Tyr93 was the most distinctive residue of the target site: a broad aromatic ring with a polar hydroxyl, set among greasy leucines and isoleucines and flanked by two positively charged arginines, Arg91 and Arg94. The target was a CbtA family protein from Serratia, the toxin part of a toxin-antitoxin system; the sequence used may be only one domain of it. The binder was a minibinder of 77 residues. Every structure and every effect on binding described here was computed, the effects by scoring modelled interfaces, and none was measured.

Target sequence: MKTTAIELGGLPAPAIYQQLLTFLLDRHYGLTLNDTPYSDPEAVRTQIDTGASIQETINDLVEEHCLVRIDRNLRPWMEHSAYLSAGDILRAYRAIGLSLQKS

Starting design: NKIFTVEELEQRAAQLIEAIIINNDEDVDDDILEQLEELSEEVEEMAERVDDEEEREMLEELKEFIQALINYLRSKQ

Backbone model:
């Protein structure tokens, strides 16, 4: 697994949204932002304007494209393991090693 | 006080942390810092009550993350 430090300081909200999507898609599904509509900042602005969370945005992609998790689940009896949970989000944010700098 | 499930604490934490990260270029709100401090206390209390080691470890890690975020936000003041 690659751990990537995300530089968030000074970025506008759509760019930050895109970086979070990028990290989560790579970590959990092995995808890049270019595999989704959200490489377009206008698509990201729409999500922000409608109040869609990162979790909701990714789970919509999971449903639309039948995405499969690449981060092994040791408990195969669990339904809905294809989707991101709040716990998945929190673990990802902690793993990012947040650098909330304003430069 | 209030009784929360682990899931409710995780959801609240995810929402609050996401809002802070995405609106990074906005001023730190005293309400946000207060909410983080309250959440940290609630997470610590839940960690003491749960019997499942996996849940307790997750809650302890969440508390550490919340505290690091509080420290970061205070350093900006």
């Amino acid at each position: 697994m690659k751990t990537t430090a995300i530089e968030l300081g000074g970025l506008p909200a759509p760019a930050i949204y895109q970086q979070l999507l990028t990290f989560l898609l790579d970590r959990h599904y092995g995808l890049t932002l270019n595999d989704t509509p959200y490489s377009d900042p206008e698509a990201v602005r729409t999500q922000i304007d409608t109040g869609a969370s990162i979790q909701e945005t990714i789970n919509d992609l999971v449903e639309e494209h039948c995405l499969v998790r690449i981060d092994r689940n040791l408990r195969p009896w669990m339904e809905h393991s294809a989707y991101l949970s709040a716990g998945d989000i929190l673990r990802a944010y902690r793993a990012i090693g947040l650098s909330l700098q304003k430069s | 006080n209030k009784i929360f499930t682990v899931e409710e604490l995780e959801q609240r934490a995810a929402q609050l942390i996401e809002a802070i990260i995405i609106n990074n270029d906005e001023d730190v709100d005293d309400d946000i810092l207060e909410q983080l401090e309250e959440l940290s206390e609630e997470v610590e209390e839940m960690a003491e009550r749960v019997d499942d080691e996996e849940e307790r470890e997750m809650l302890e890690e969440l508390k550490e993350f919340i505290q690091a975020l509080i420290n970061y936000l205070r350093s900006k003041q």

The starting binder met the target with its first and third helices. From helix 1, Glu10, Ala13 and Ala14 lay against the target's Leu90, Ile17 and Ile21 against its Tyr93, and Glu18 hydrogen-bonded to the backbone of its Ile54. From helix 3, Leu62 reached Leu90, Phe65 covered Tyr93, Arg94 and Leu98, and Glu61 formed a salt bridge with Arg94. Each candidate below was compared with the working design, meaning the best design up to that point.

## N23R

This candidate replaced Asn23, in the loop after helix 1, with arginine. Predicted affinity was essentially unchanged, and the working design stayed as it was. Asn23 had made no steady contact. Arg23 hydrogen-bonded to the backbone of the target's Ile48 and lay against its Gly51, but the binder's Ala14 lost Leu90 and its Asn24 lost a hydrogen bond to the backbone of Leu8. The new polar contact was probably offset by these losses.

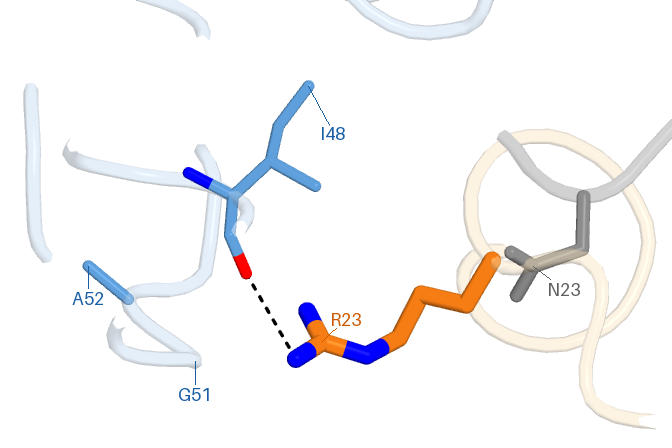
Close-up of N23R, with the old side chain in gray, the new one in orange and the target's Ile48, Gly51 and Ala52 in blue. Here and below, any dashes link polar atoms that lie close in one sampled model; some don't hold up in repeat predictions, and the text doesn't count them.

## L62W

In helix 3, Leu62 became tryptophan. Predicted affinity fell, so the leucine was kept. Both side chains rested on the target's Leu90, so the listed contacts did not explain the drop. Tryptophan is much bulkier, and it may simply have fitted less well in the same space.

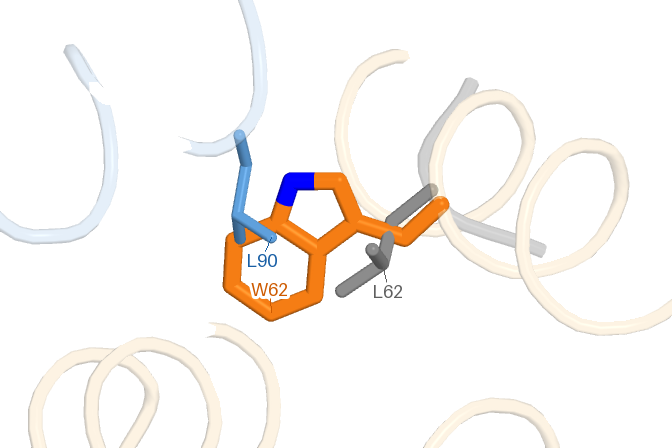
Close-up of L62W beside the target's Leu90.

## E10F

Here Glu10, near the start of helix 1, gave way to phenylalanine. Predicted affinity rose, and the replacement was carried forward into the working design. Glu10 had set a charged side chain against the target's greasy Leu90; Phe10 touched the same leucine with a large nonpolar ring, a likelier match in polarity. The binder's Tyr72 also gained contact with the target's Gln101.

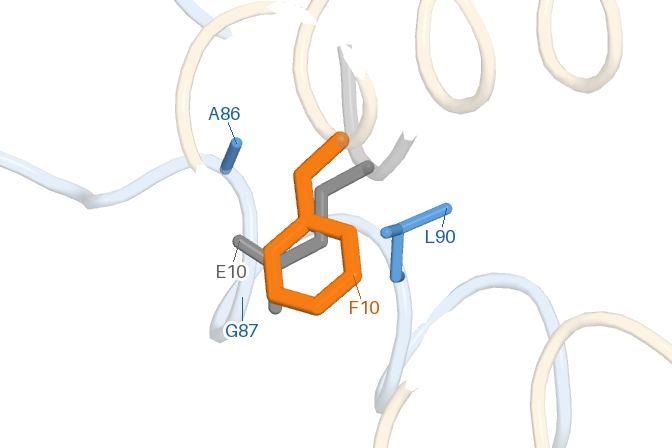
Close-up of E10F, with the target's Ala86, Gly87 and Leu90.

## E61Q

Glutamine took the place of Glu61 in helix 3. Predicted affinity fell, and Glu61 was retained. It had formed a salt bridge with the target's Arg94. Gln61, almost the same size but uncharged, still lay against that arginine without the ionic pairing, which probably accounts for the loss. A new contact between the binder's Met58 and Leu90 did not make up for it.

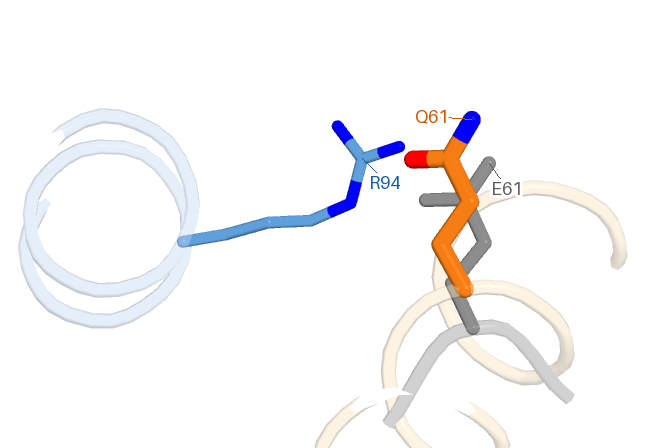
Close-up of E61Q at the target's Arg94.

## F10E, E18A and E61M

This candidate returned Phe10 to glutamate, cut Glu18 back to alanine and turned Glu61 into methionine. Predicted affinity fell steeply, and all three were dropped. In the working design, Phe10 covered Leu90, Glu18 hydrogen-bonded to Tyr93 and to the backbone of Ile54, and Glu61 paired with Arg94. The model gave no reliable placement for the new side chains. Losing two charged side chains from polar contacts may have contributed, but the three effects could not be separated.

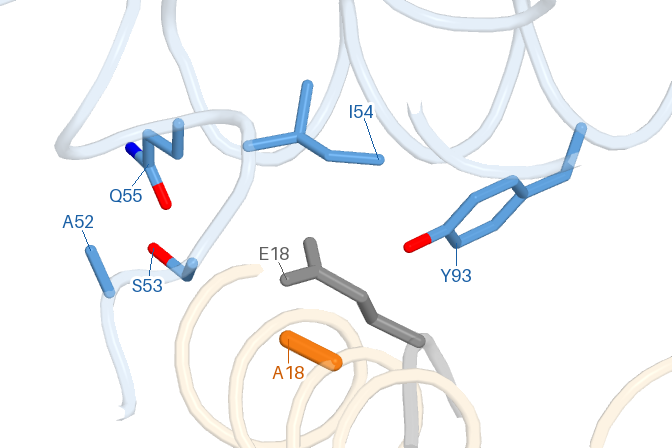
Close-up of E18A, with the target's Ala52, Ser53, Ile54, Gln55 and Tyr93.

## E54Y

At the start of helix 3, Glu54 was exchanged for tyrosine. Predicted affinity held level, and the working design did not change. Glu54 had no steady partner on the target by this stage, and Tyr54 only grazed Arg91. With so little contact either way, a neutral result was unsurprising.

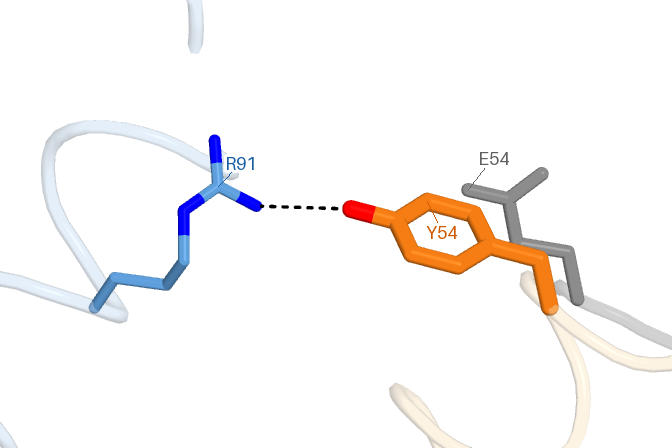
Close-up of E54Y near the target's Arg91.

## A14V, E18L and N24P

Two helix 1 residues and one loop residue changed together: Ala14 to valine, Glu18 to leucine and Asn24 to proline. Predicted affinity dropped sharply, and none was kept. Ala14 had touched Ile89 and Leu90, Glu18 had held its hydrogen bonds to Tyr93 and the Ile54 backbone, and Asn24 had made only light contacts around Leu8 and Gly9. No dependable interface was modelled for the new trio. Leucine cannot replace glutamate's hydrogen bonds, a possible factor, though the blame could not be assigned to one replacement.

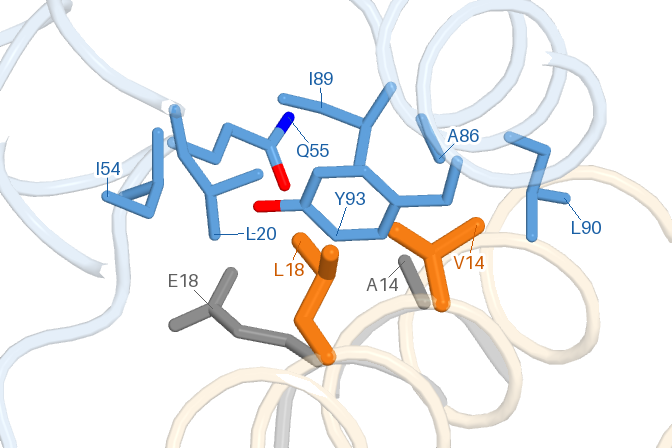
Close-up of E18L and A14V, the variant laid onto the earlier design's pose, with target residues including Ile54, Ile89, Leu90 and Tyr93.

## N23G

Asn23 was tried again, this time as glycine. Predicted affinity fell, and asparagine stayed. Its own contact had been slight, a brush against the target's Ala13, and Gly23 had none. The modelled pose moved, however, and the binder's Tyr72 lost both Leu100 and Gln101. Those distant losses fit the decline better than anything at position 23, but why the pose moved is unclear.

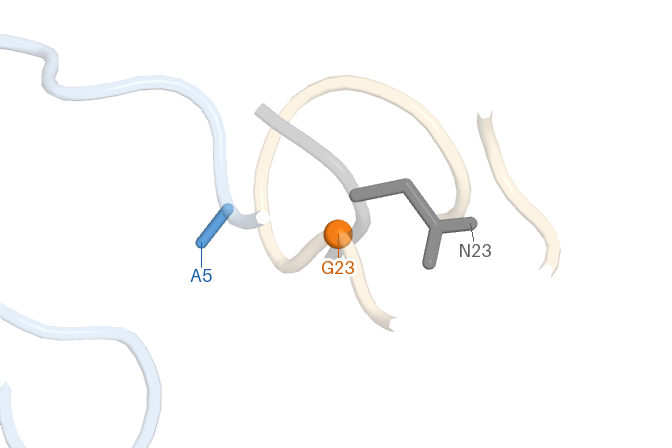
Close-up of N23G, the old binder laid onto the new pose, with the target's Ala5.

## E18Y, D25L and A68N

This set placed tyrosine at Glu18, leucine at Asp25 in the loop and asparagine at Ala68 in helix 3. Predicted affinity fell, and the working design was left alone. Tyr18 lay against Tyr17 and Ile54 of the target but lost the hydrogen bonds Glu18 had made. Leu25 gained Leu100, while Asn68, like Ala68, barely met Gln101. The lost polar contacts may have outweighed the added greasy ones, though the set does not show which replacement mattered.

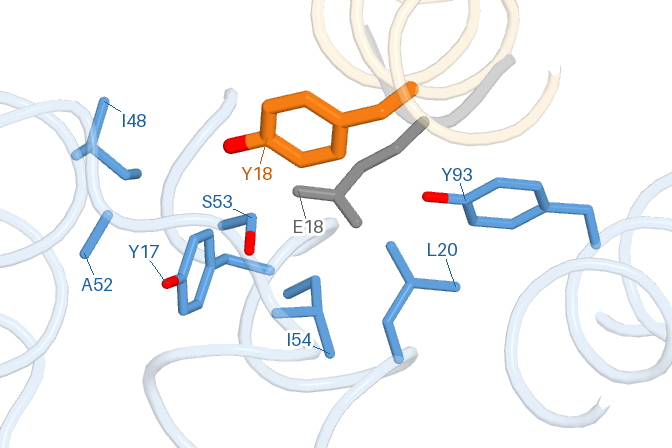
Close-up of E18Y, with target residues including Tyr17, Ser53, Ile54 and Tyr93.

## A14V, I21F and E54Y

Valine at Ala14, phenylalanine at Ile21 and tyrosine at Glu54 were combined. Predicted affinity rose, and all three were carried forward. Val14 kept Ile89 and Leu90 and added Ala86. Phe21 exchanged Leu20, Tyr93 and Ile96 for Leu8, Gly9 and Ile16, and Tyr54 lay along Arg75. The pose moved, bringing the binder's Ile22 onto Ile16 and Ile48, while Glu18 lost its bond to the Ile54 backbone. Larger nonpolar side chains on a greasy surface probably helped. E54Y had been neutral alone, but the shares of the other two remained unknown.

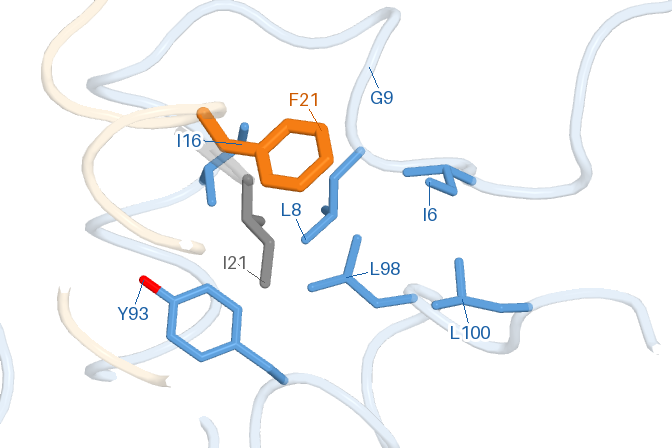
Close-up of I21F, with target residues including Leu8, Gly9, Ile16 and Tyr93.

## E61A, F65L and L69F

Three helix 3 residues changed: Glu61 to alanine, Phe65 to leucine and Leu69 to phenylalanine. Predicted affinity fell heavily, and the replacements were discarded. Glu61 had lain against Arg94 and Phe65 against Tyr93, while Leu69 had no steady contact. None of the new side chains was placed with confidence. Alanine removed a negative charge beside an arginine, and leucine removed an aromatic ring; either might have hurt, but they were not tested apart.

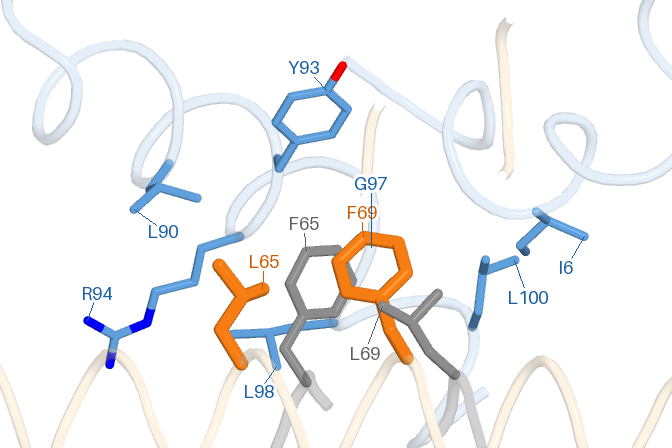
Close-up of F65L and L69F, with target residues including Leu90, Tyr93, Arg94 and Leu98.

## A68Q

Ala68 was lengthened to glutamine. Predicted affinity stayed about the same, and alanine remained. Ala68 had no steady contact, whereas Gln68 hydrogen-bonded to the backbone of the target's Met1 and touched Met1 and Lys2. These additions brought no predicted benefit, and the contacts do not say why.

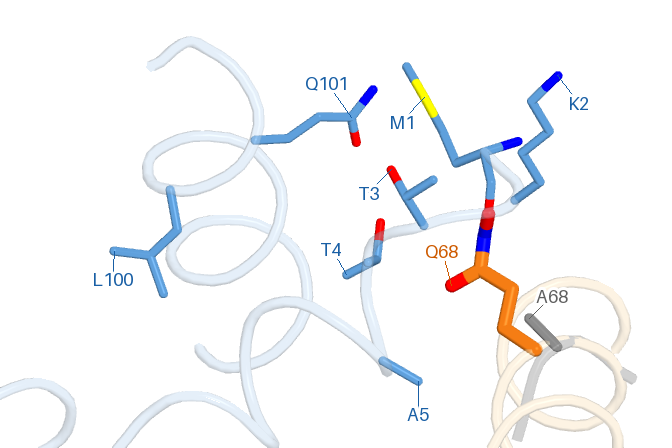
Close-up of A68Q, with target residues including Met1, Lys2, Leu100 and Gln101.

## I22A

At the end of helix 1, Ile22 was trimmed to alanine. Predicted affinity fell a long way, and the isoleucine was kept. It had filled a nonpolar patch formed by the target's Ile16, Tyr17 and Ile48. The shorter Ala22 met Gly10 and Leu11 instead, in a shifted pose. Lost nonpolar bulk is the likely reason, since new contacts by Phe21 with Tyr93 and by Phe65 with Arg94 did not rescue the candidate.

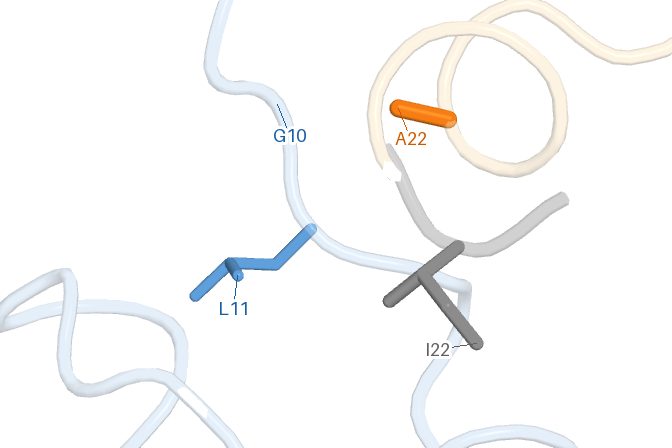
Close-up of I22A, the old binder laid onto the new pose, with the target's Gly10 and Leu11.

## E7F, F21V and Y72A

This candidate put phenylalanine at Glu7, valine at Phe21 and alanine at Tyr72. Predicted affinity fell by a large margin, and nothing was carried forward. Glu7 had hydrogen-bonded to the backbone of Ala86; Phe7 found no steady contact. Val21 held Ile16 and gained Tyr93 but lost Leu8 and Gly9, and Ala72 traded Ile6 and Gly9 for Leu100. Two aromatic rings and a hydrogen bond disappeared together, so their separate costs stayed unresolved.

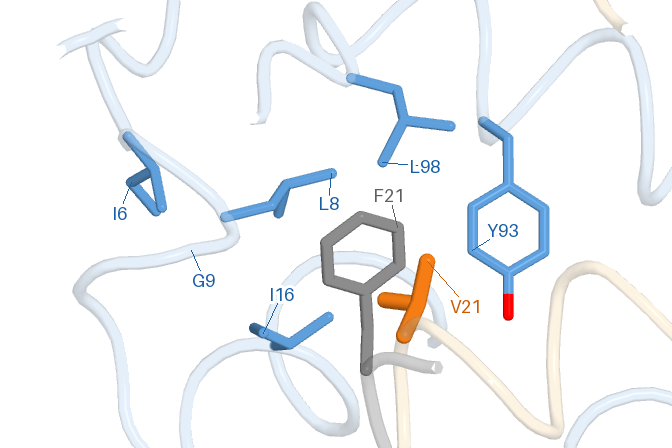
Close-up of F21V, with target residues including Leu8, Gly9, Ile16 and Tyr93.

## I17A

Ile17, in the middle of helix 1, was reduced to alanine. Predicted affinity rose, and Ala17 entered the working design. Both residues touched the target's Tyr93. With the smaller one the pose shifted: Glu18 regained Ser53 and its hydrogen bond to the Ile54 backbone, and Phe21 reached Tyr93, although Leu62 lost Leu90. The reduced size perhaps let the neighboring residues settle closer.

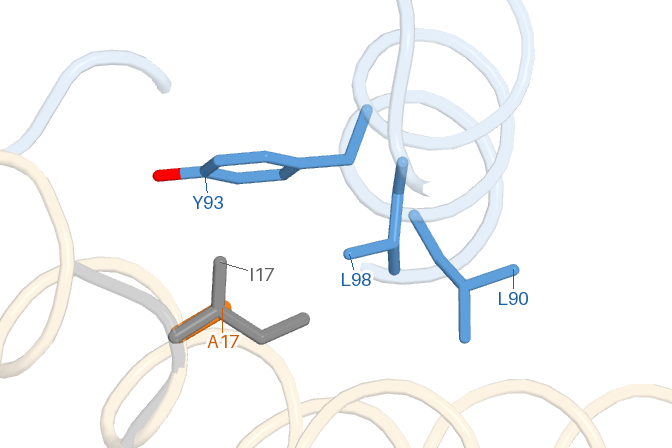
Close-up of I17A, with the target's Leu90, Tyr93 and Leu98.

## E18L

Leucine replaced Glu18 on its own. Predicted affinity collapsed, and the glutamate was retained. It had rested on Ser53 and hydrogen-bonded to the backbone of Ile54, whereas Leu18 had no reliably modelled contacts. A nonpolar side chain cannot supply that hydrogen bond, the probable reason for the fall.

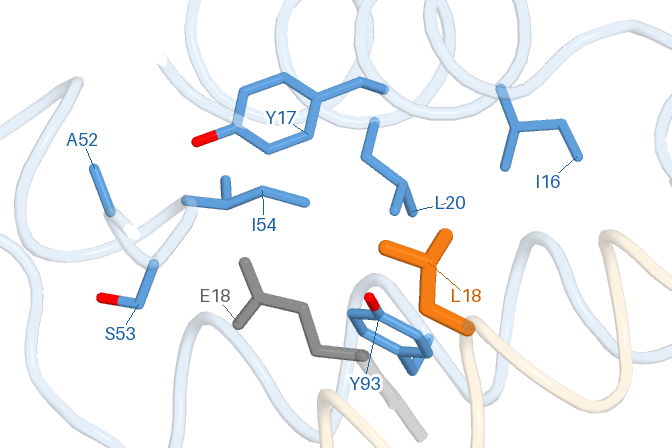
Close-up of E18L, with target residues including Ser53, Ile54 and Tyr93.

## A17G, N23G and A68G

Glycine was introduced at Ala17, Asn23 and Ala68 together. Predicted affinity fell, and the working design was unchanged. Gly17 only skimmed Tyr93, Gly23 lost a faint touch on Ile48, and Gly68 gave up Leu98 and Leu100. Phe65 and Leu69 also lost Leu98 as the pose moved. Less nonpolar surface probably contributed, but no single glycine could be held responsible.

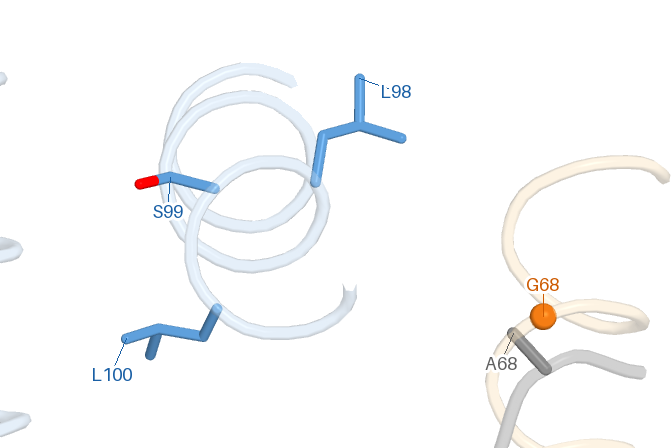
Close-up of A68G, with the target's Leu98, Ser99 and Leu100.

## M58D

Aspartate was substituted for Met58 in helix 3. Predicted affinity was much the same, and methionine stayed. Met58 had no steady contact, while Asp58 formed a salt bridge with the target's Arg91. Leu69 meanwhile lost Leu98, which may have cancelled the gain from pairing opposite charges.

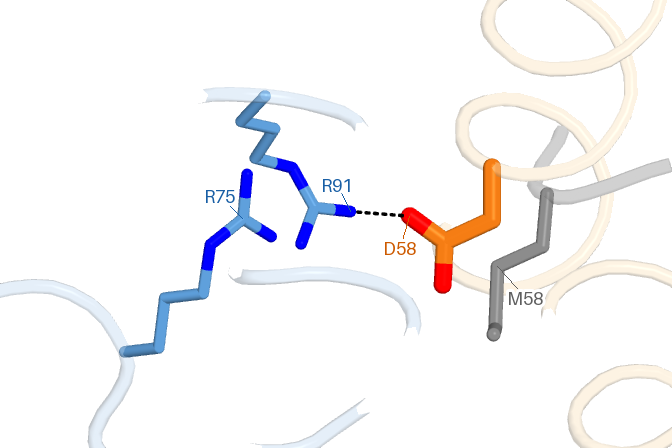
Close-up of M58D, with the target's Arg75 and Arg91.

## The final design

The best design overall was the one completed by I17A, carrying E10F, A14V, I17A, I21F and E54Y. Its predicted affinity was far above that of the starting design, and its interface was modelled with confidence.

Final design: NKIFTVEELFQRAVQLAEAIFINNDEDVDDDILEQLEELSEEVEEMAERVDDEYEREMLEELKEFIQALINYLRSKQ

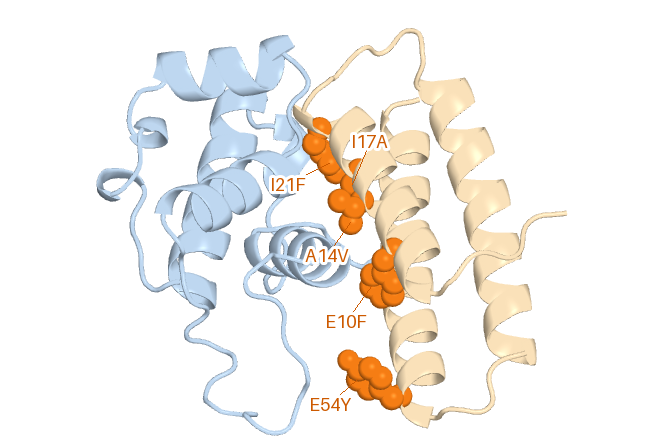
The whole final complex, with the target in pale blue, the binder in pale orange and the side chains that differ from the start as orange spheres.

## What this target wants from a binder

The predictions favored a nonpolar helix 1 face with one well-placed acid. Position 10 suited phenylalanine against the target's Ala86, Gly87 and Leu90. Position 22 needed isoleucine's bulk for Ile16, Tyr17 and Ile48, while position 17 did better with alanine than isoleucine beside Tyr93. Valine at 14 and phenylalanine at 21 belonged to a successful combination, so their individual value is less certain.

Glu18 was the clearest polar requirement: leucine alone was predicted to be very costly, and candidates with alanine or tyrosine there also fell, though in company. On helix 3, Glu61 was favored opposite Arg91 and Arg94; even uncharged glutamine lowered predicted affinity. Leu62 was preferred to tryptophan. Phe65 spanned Leu90, Tyr93, Arg94 and Leu98 in the final model, but its replacement was never tested alone.

Positions 54 and 58 tolerated the single changes tried, as did position 68 with glutamine. At position 23, arginine was neutral but glycine unfavorable. The predictions therefore advise against removing the acids at 18 and 61, trimming Ile22, or assuming that a larger side chain or an extra contact will always help.